The binder covers a patch of an Actinomycetota carboxylesterase made up of one helix, a short strand and neighboring loops, where exposed nonpolar side chains lie among mostly acidic ones. All structures and binding effects described here come from computation rather than experiment.

Target sequence: MARVLCLHGLGGTGATMQPLADALSAIGHDVGAPSLPGHGSQPEDLIGIAWDDWLDSTHSFEPDVVVGQSMGAMLGLAMAAERRCRAAVAINPVATDPDAVEALEWRLSRGHEWLELGPSTVDEVAYARLPLAAVLAMHRGIATVVLTDVRVPVLIVTSANDEVVDPAGSAAVAAALGASVQRVTLHLGGHVATLDADRDTLIAAVIEFVADQV

Starting 66-residue minibinder: MKPPKKNRITYNLLTSTYRETDDPEFKRRVARALLRLFRDDPDTREYLKQLFKGDDIFQEEYRRNR

Folding the sequences together gives this model.
């Protein structure tokens, strides 16, 4: 059995990963699904949090496999690039986006502070708005991930109907990785795949991938 | 016509930025980013063309990136 670390996306919580974490625990894996710094409270608590704070929070874990969604996918790939796990699952990963960085920097310079997300289409405990500075911190951090240094097996899971992240970013991440990549495409749900219509398909794919690594 | 459901957050970020900036070179970069984001979505590309129909920079970039 494996030690598995589950990482949620920006604005989410450990509860976002809980159905996947529960399924992995039920078959005997040792699973953690923490809430990242500044999460699980109020959106103002993300102000002043940087990528290194999120990445450093993972140092209390010694996982065999990291399973991340969105920002959590890229944190997991960063851990893999640092040789801190033997395999990674990236659910709806966020590719580098210099255009988003430039737009976020400009909007902050104009005095804008918040990005409104609107109501969730799934039953997720998540922030309804994010500080622009936190979104920028995420994108800047993603740009530092050296994907060619990822030398372990990776599963990329992509929601074809992702309403938040461009699904083509998954192909970009896959092409940049230094290791073998398996791809799974989800056809019914959106960005928060762990809580959406394809949840059972996602869980089955992750279970199978993790089993191959032990 | 409706704004897209897909890539909603980035769409909103870039279209708001396009509307607010006066810098022509930055407007060109933002227009190209929008058109690239929706490269495989002709309905959204047409929506953007109409949304910015009075904007010469956007229309020039649209023609260049058909």
């Amino acid at each position: 059995m494996a030690r598995v670390l589950c990482l949620h996306g920006l604005g989410g919580t450990g509860a976002t990963m809980q159905p996947l974490a529960d399924a992995l625990s039920a078959i005997g894996h040792d699973v953690g699904a923490p809430s990242l710094p500044g999460h699980g409270s109020q959106p103002e608590d993300l102000i002043g949090i940087a990528w290194d704070d999120w990445l450093d929070s993972t140092h209390s874990f010694e996982p065999d496999v990291v399973v991340g969604q969105s920002m959590g996918a890229m944190l997991g790939l960063a851990m893999a690039a640092e040789r801190r796990c033997r395999a990674a699952v990236a659910i709806n990963p966020v590719a580098t986006d210099p255009d988003a960085v430039e737009a976020l920097e400009w909007r902050l310079s104009r005095g804008h502070e918040w990005l409104e997300l609107g109501p969730s289409t799934v039953d997720e405990v998540a922030y309804a708005r994010l500080p622009l500075a936190a979104v920028l911190a995420m994108h800047r951090g993603i740009a530092t991930v050296v994907l060619t240094d990822v030398r372990v097996p990776v599963l990329i899971v992509t929601s074809a109907n992702d309403e938040v992240v461009d699904p083509a970013g998954s192909a970009a991440v896959a092409a940049a990785l230094g290791a073998s990549v398996q791809r799974v495409t989800l056809h019914l749900g959106g960005h928060v795949a762990t809580l959406d219509a394809d949840r059972d398909t996602l869980i089955a794919a992750v279970i199978e991938f993790v089993a191959d690594q032990v | 016509m409706k704004p897209p459901k897909k890539n909603r957050i980035t769409y909103n970020l870039l279209t708001s930025t396009y509307r607010e900036t006066d810098d022509p070179e930055f407007k060109r970069r933002v227009a190209r980013a929008l058109l690239r984001l929706f490269r495989d979505d002709p309905d959204t590309r047409e929506y953007l063309k109409q949304l910015f129909k009075g904007d010469d920079i956007f229309q020039e970039e649209y023609r260049r990136n058909r």

Each candidate carries several substitutions in the binder and is compared with the reference, the best design up to that point and initially the starting one.

Candidate 1 combines K5E, K6S and E20K. Loop residues K5 and K6 lie against target E163 and N161, respectively, the former only lightly. E20, in the binder's first helix, rests on target W106, forms a salt bridge with R107 and hydrogen-bonds to H112. The result is a large predicted loss. No reliable pose emerges, but both charge reversals could place like charges together.

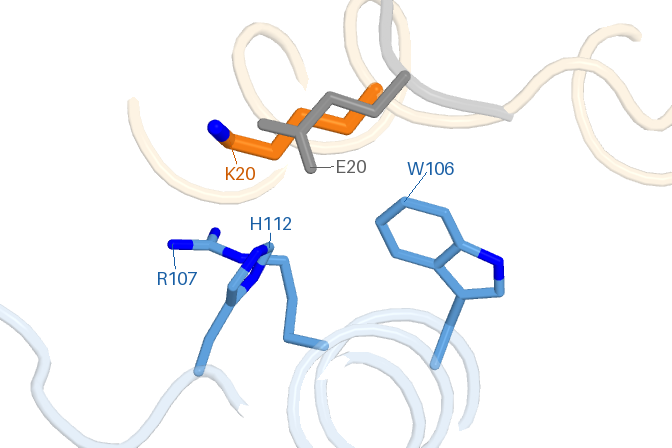
E20K beside target W106, R107 and H112, with the old side chain gray, the new one orange and target residues blue. Throughout, dashed lines are the polar contacts of just the one model drawn; a bond that most other predictions lack is treated as absent in the text.

Candidate 2 carries L14F, S16A and T21S. In the first helix, L14 grazes target D99 and A103, and S16 grazes R107; loop residue T21 leans on W106. This set is predicted to boost binding and becomes the reference. F14 settles against target D99, A100 and A103, while the other contacts are unchanged. The larger ring probably covers the small alanines better, although its contribution is not isolated.

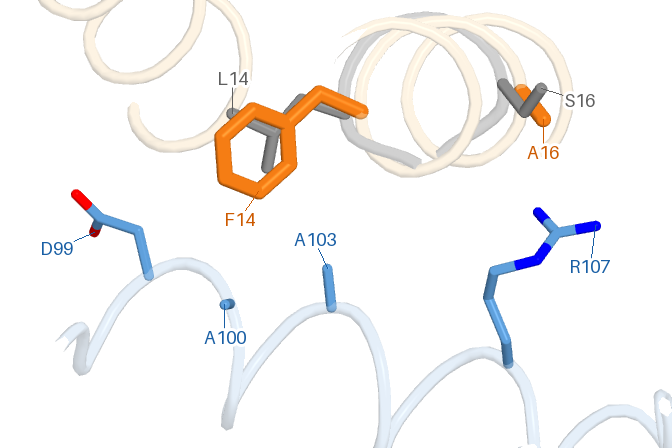
L14F and S16A with target D99, A100, A103 and R107.

Candidate 3 introduces K5R, I9W and F26A. K5 skims target E163, I9 in the first helix meets the nonpolar L115, L117 and V164, and F26 in the second helix lies against E102 and W106. A much weaker binder is expected. Without a dependable pose the cause is uncertain, though alanine could hardly replace the ring against target W106.

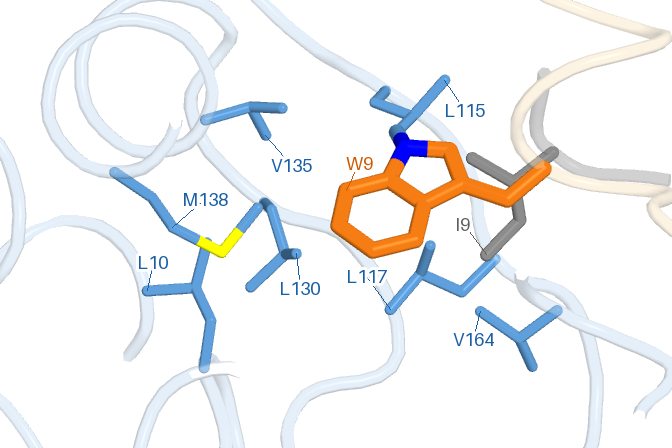
I9W near target L115, L117 and V164.

Candidate 4 makes T17W, E20P, F26L and R29K. Binder T17, E20 and F26 surround target W106, with T17 also touching A103, and R29 pairs with target E102. Predicted binding falls sharply, and the binder cannot be placed with confidence. Proline may disturb the first helix, besides removing the charge opposite target R107.

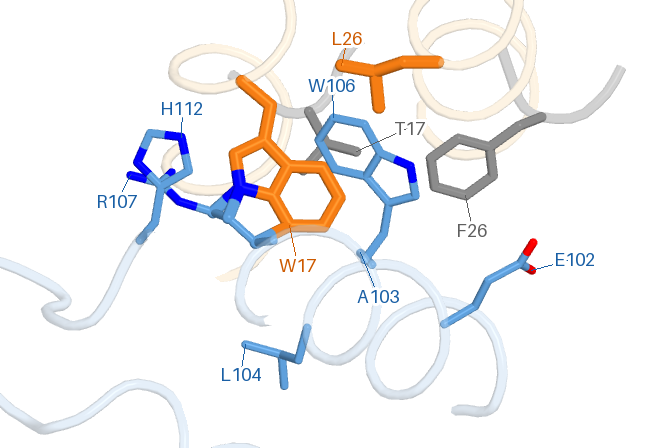
T17W and F26L around target E102, A103 and W106.

In candidate 5, K6N, I9V, T17I and F26R alter residues touching, in order, target N161, the L115/L117/V164 cluster, A103/W106 and E102/W106. They are predicted to diminish binding greatly. N6 makes only glancing contacts, V9 misses target V164, and R26 keeps only W106. Although I17 reaches target R107 and E20 gains a salt bridge to R110, binder L13 and F14 both leave A100. Looser nonpolar packing may outweigh the additions.

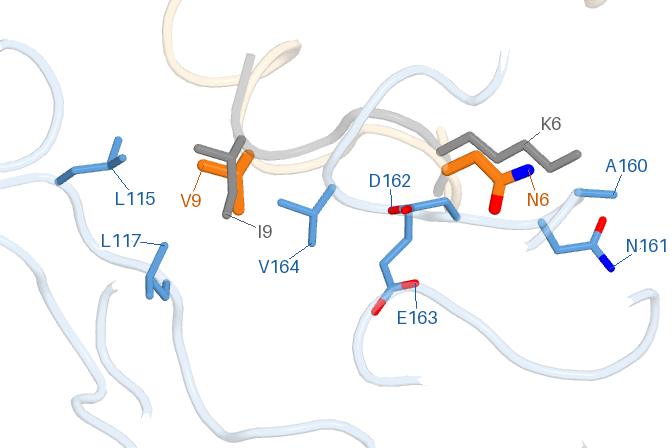
I9V and K6N with target L115, L117, N161, E163 and V164.

Candidate 6 contains N7S, F14L and E20V. Loop residue N7 hydrogen-bonds to the backbones of target E163 and D166, F14 covers D99, A100 and A103, and E20 engages W106, R107 and H112. The predicted loss is large. No trustworthy pose is obtained, perhaps because three separate attachment points change at once.

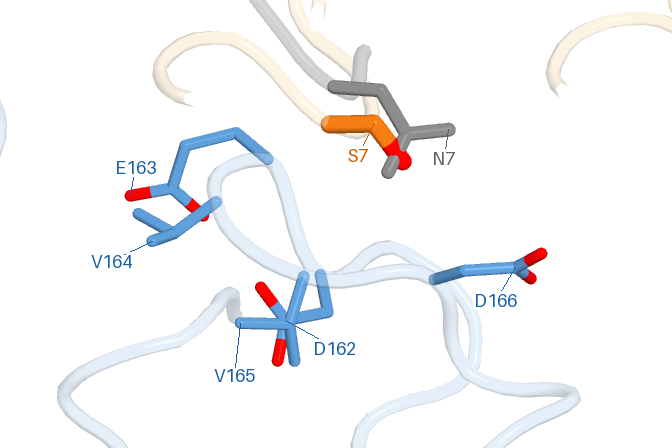
N7S beside the target loop from D162 to D166.

Candidate 7 brings together K5L, R8H, F26M and R29G. K5 brushes target E163, R8 bonds to it backbone to backbone, and F26 and R29 both meet E102, with F26 also on W106. This candidate is expected to bind far more weakly. L5 and H8 rest on target E163 and M26 keeps both partners, but H8 lacks the backbone bond, G29 has no stable contact and K6 leaves N161. The missing polar links are plausible causes, and glycine may also loosen the second helix.

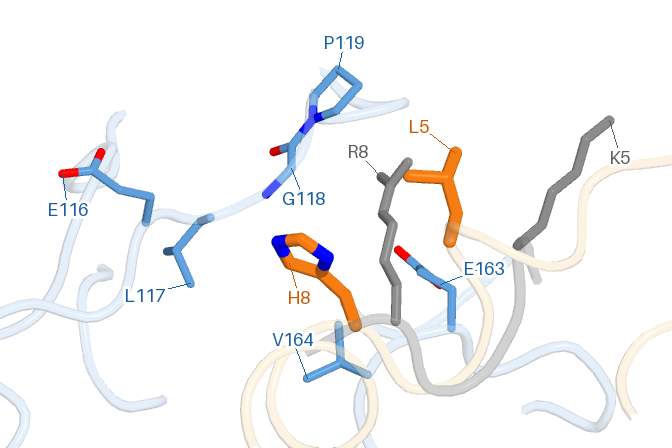
R8H and K5L near target E163 and V164.

Candidate 8 has K5R, K6M and E20V, replacing the lysines beside target E163 and N161 and the glutamate paired with R107. Binding is predicted to diminish steeply. The binder shifts: R5 pairs with target D196, M6 meets E163, and V20 touches W106 and H112 without the salt bridge. Binder N7 and R8 lose their hydrogen bonds to the target loop, for which the new contacts apparently cannot compensate.

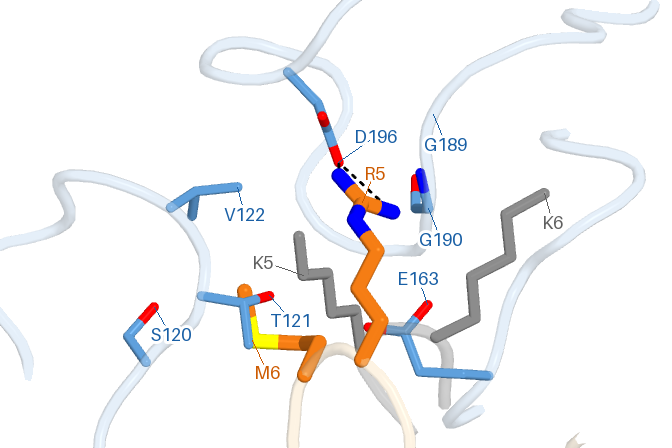
K6M and K5R with target T121, E163 and D196, the old binder laid onto the new pose.

Candidate 9 comprises I9Y, S21T and N65H. I9 sits on target L115, L117 and V164, S21 adjoins W106, and N65 has no lasting target contact. Predicted binding is essentially unchanged, so the reference stays. Y9 and T21 keep the same partners, while binder T17 loses target A103 and L37 loses D166. Position 9 thus appears to have room for an aromatic ring.

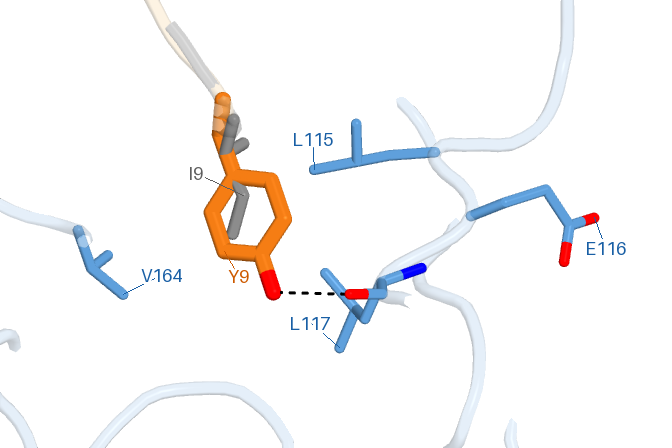
I9Y against target L115, L117 and V164.

Candidate 10 applies R8A, A16L and R39F. R8 shares a backbone hydrogen bond with target E163, A16 just reaches R107, and loop residue R39 forms a salt bridge with D166. A heavy predicted loss follows. A8 and L16 preserve their contacts, but F39 has no stable partner. Removing two arginines opposite an acidic loop may weaken electrostatic attraction.

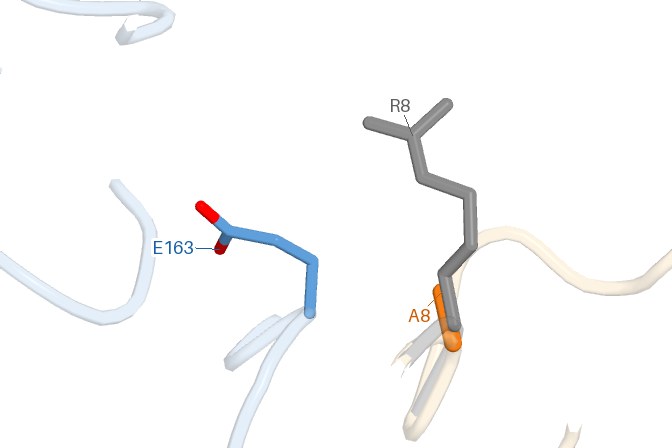
R8A next to target E163.

Candidate 11 consists of F14L, R36Q and L37I. F14 lies over target D99, A100 and A103; in the second helix, R36 pairs with D99 and L37 rests on D166. It is expected to be a much weaker binder. L14 and I37 retain only faint contacts, and Q36 loses the salt bridge, suggesting that both coverage and charge matter around target D99.

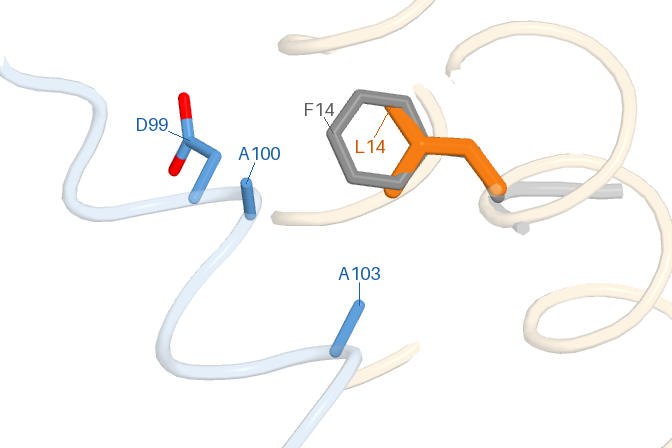
F14L opposite target D99, A100 and A103.

Candidate 12 features R8K, L13I and F26L. R8 bonds to the backbone of target E163, L13 in the first helix nestles among A100, A103, L104 and R107, and F26 contacts E102 and W106. The outcome is a predicted loss. K8 and L26 keep their partners, but I13 touches only target L104 and L115, and binder I9 loses L115. Isoleucine, branching closer to the backbone, probably fits the target helix less well.

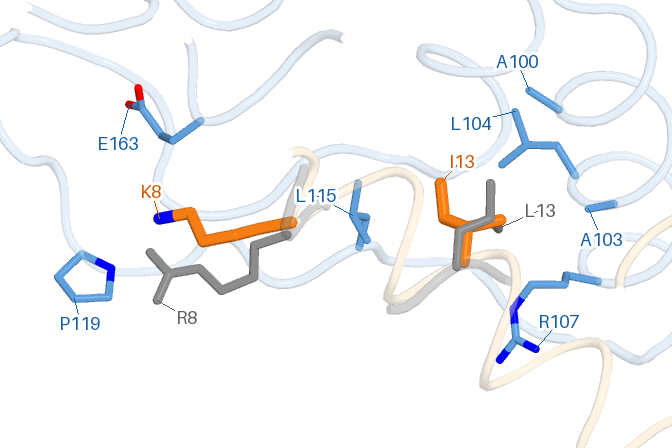
L13I and R8K with target A100, A103, L104, R107, L115 and E163.

Candidate 13 includes M1L, T10L, N12K and Y62F. T10, in the first helix, grazes target V164, while the other three make no persistent target contact. These substitutions give a predicted gain and are carried forward as the reference. K12 hydrogen-bonds to the backbone of target E116, L10 brushes D97 and A100, and binder R36 adds a salt bridge to D97. The new polar links may outweigh the contacts that binder I9 loses with target L117 and V164, and L37 with D166.

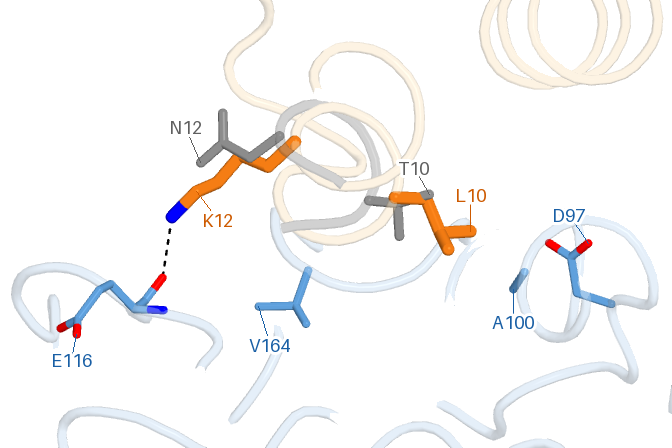
T10L and N12K with target D97, A100, E116 and V164.

Candidate 14 joins K6H, R29W and R36A. In the new reference, K6 hydrogen-bonds to the backbone of target A160, R29 pairs with E102, and R36 with D97 and D99. The change is predicted to diminish binding severely. H6 bonds to the backbone of target D162 and W29 lies on D99 and E102, but A36 has no partner. Neither arginine's salt bridges survive, a likely cost on this acidic face.

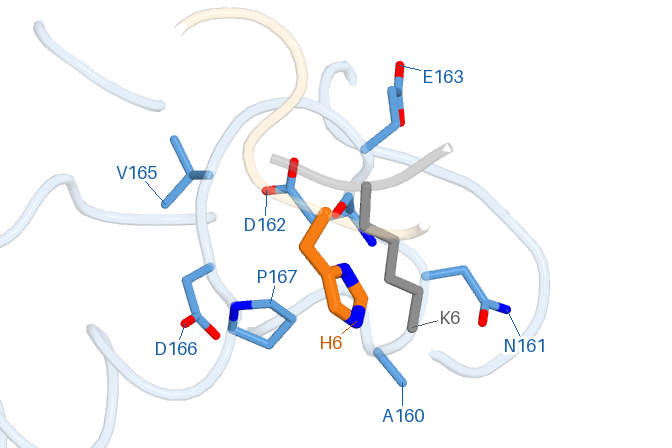
K6H near target A160, N161, D162 and P167.

Candidate 15 incorporates N7F, L13K, R36G and L37P. N7 holds the target loop at E163 and D166, L13 sits among A100, A103, L104 and R107, R36 pairs with D97 and D99, and L37 skims D166. A far weaker binder is expected, and no credible pose is found. Lysine would bring charge into a largely nonpolar site, while glycine and proline could disrupt the second helix.

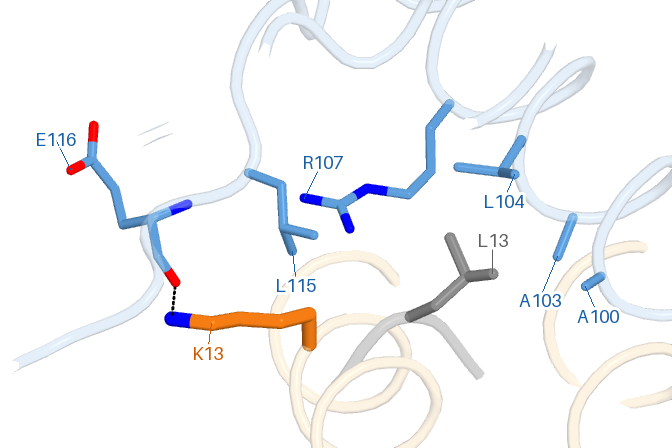
L13K facing target A100, A103, L104 and R107.

The best design overall is candidate 13, which carries L14F, S16A and T21S together with M1L, T10L, N12K and Y62F. It has a confidently modelled interface and is expected to be a much stronger binder than the starting design.

Final sequence: LKPPKKNRILYKLFTATYRESDDPEFKRRVARALLRLFRDDPDTREYLKQLFKGDDIFQEEFRRNR

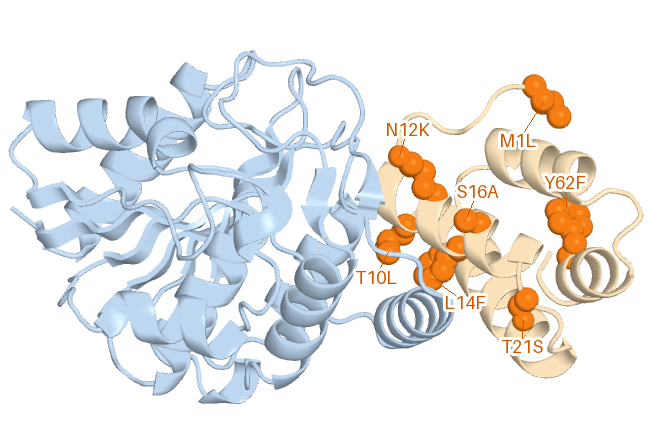
The final complex, with the target pale blue, the binder pale orange and side chains differing from the start as orange spheres.

Because substitutions come in groups, single-position preferences remain inferences. The predictions favor a nonpolar center, with binder L13 and F14 over target A100 and A103, F26 against W106, and isoleucine or tyrosine at position 9 near L115. Around it they favor complementary charges: binder E20 opposite target R107, R29 opposite E102, and R36 opposite D97 and D99. Hydrogen bonds from binder K6, N7, R8 and K12 to the target backbone at A160, E163, D166 and E116 complete the interface. The predictions disfavor removing or reversing those charges, shrinking the rings at positions 14 and 26, replacing L13 with isoleucine or lysine, and putting glycine or proline into the contacting helices.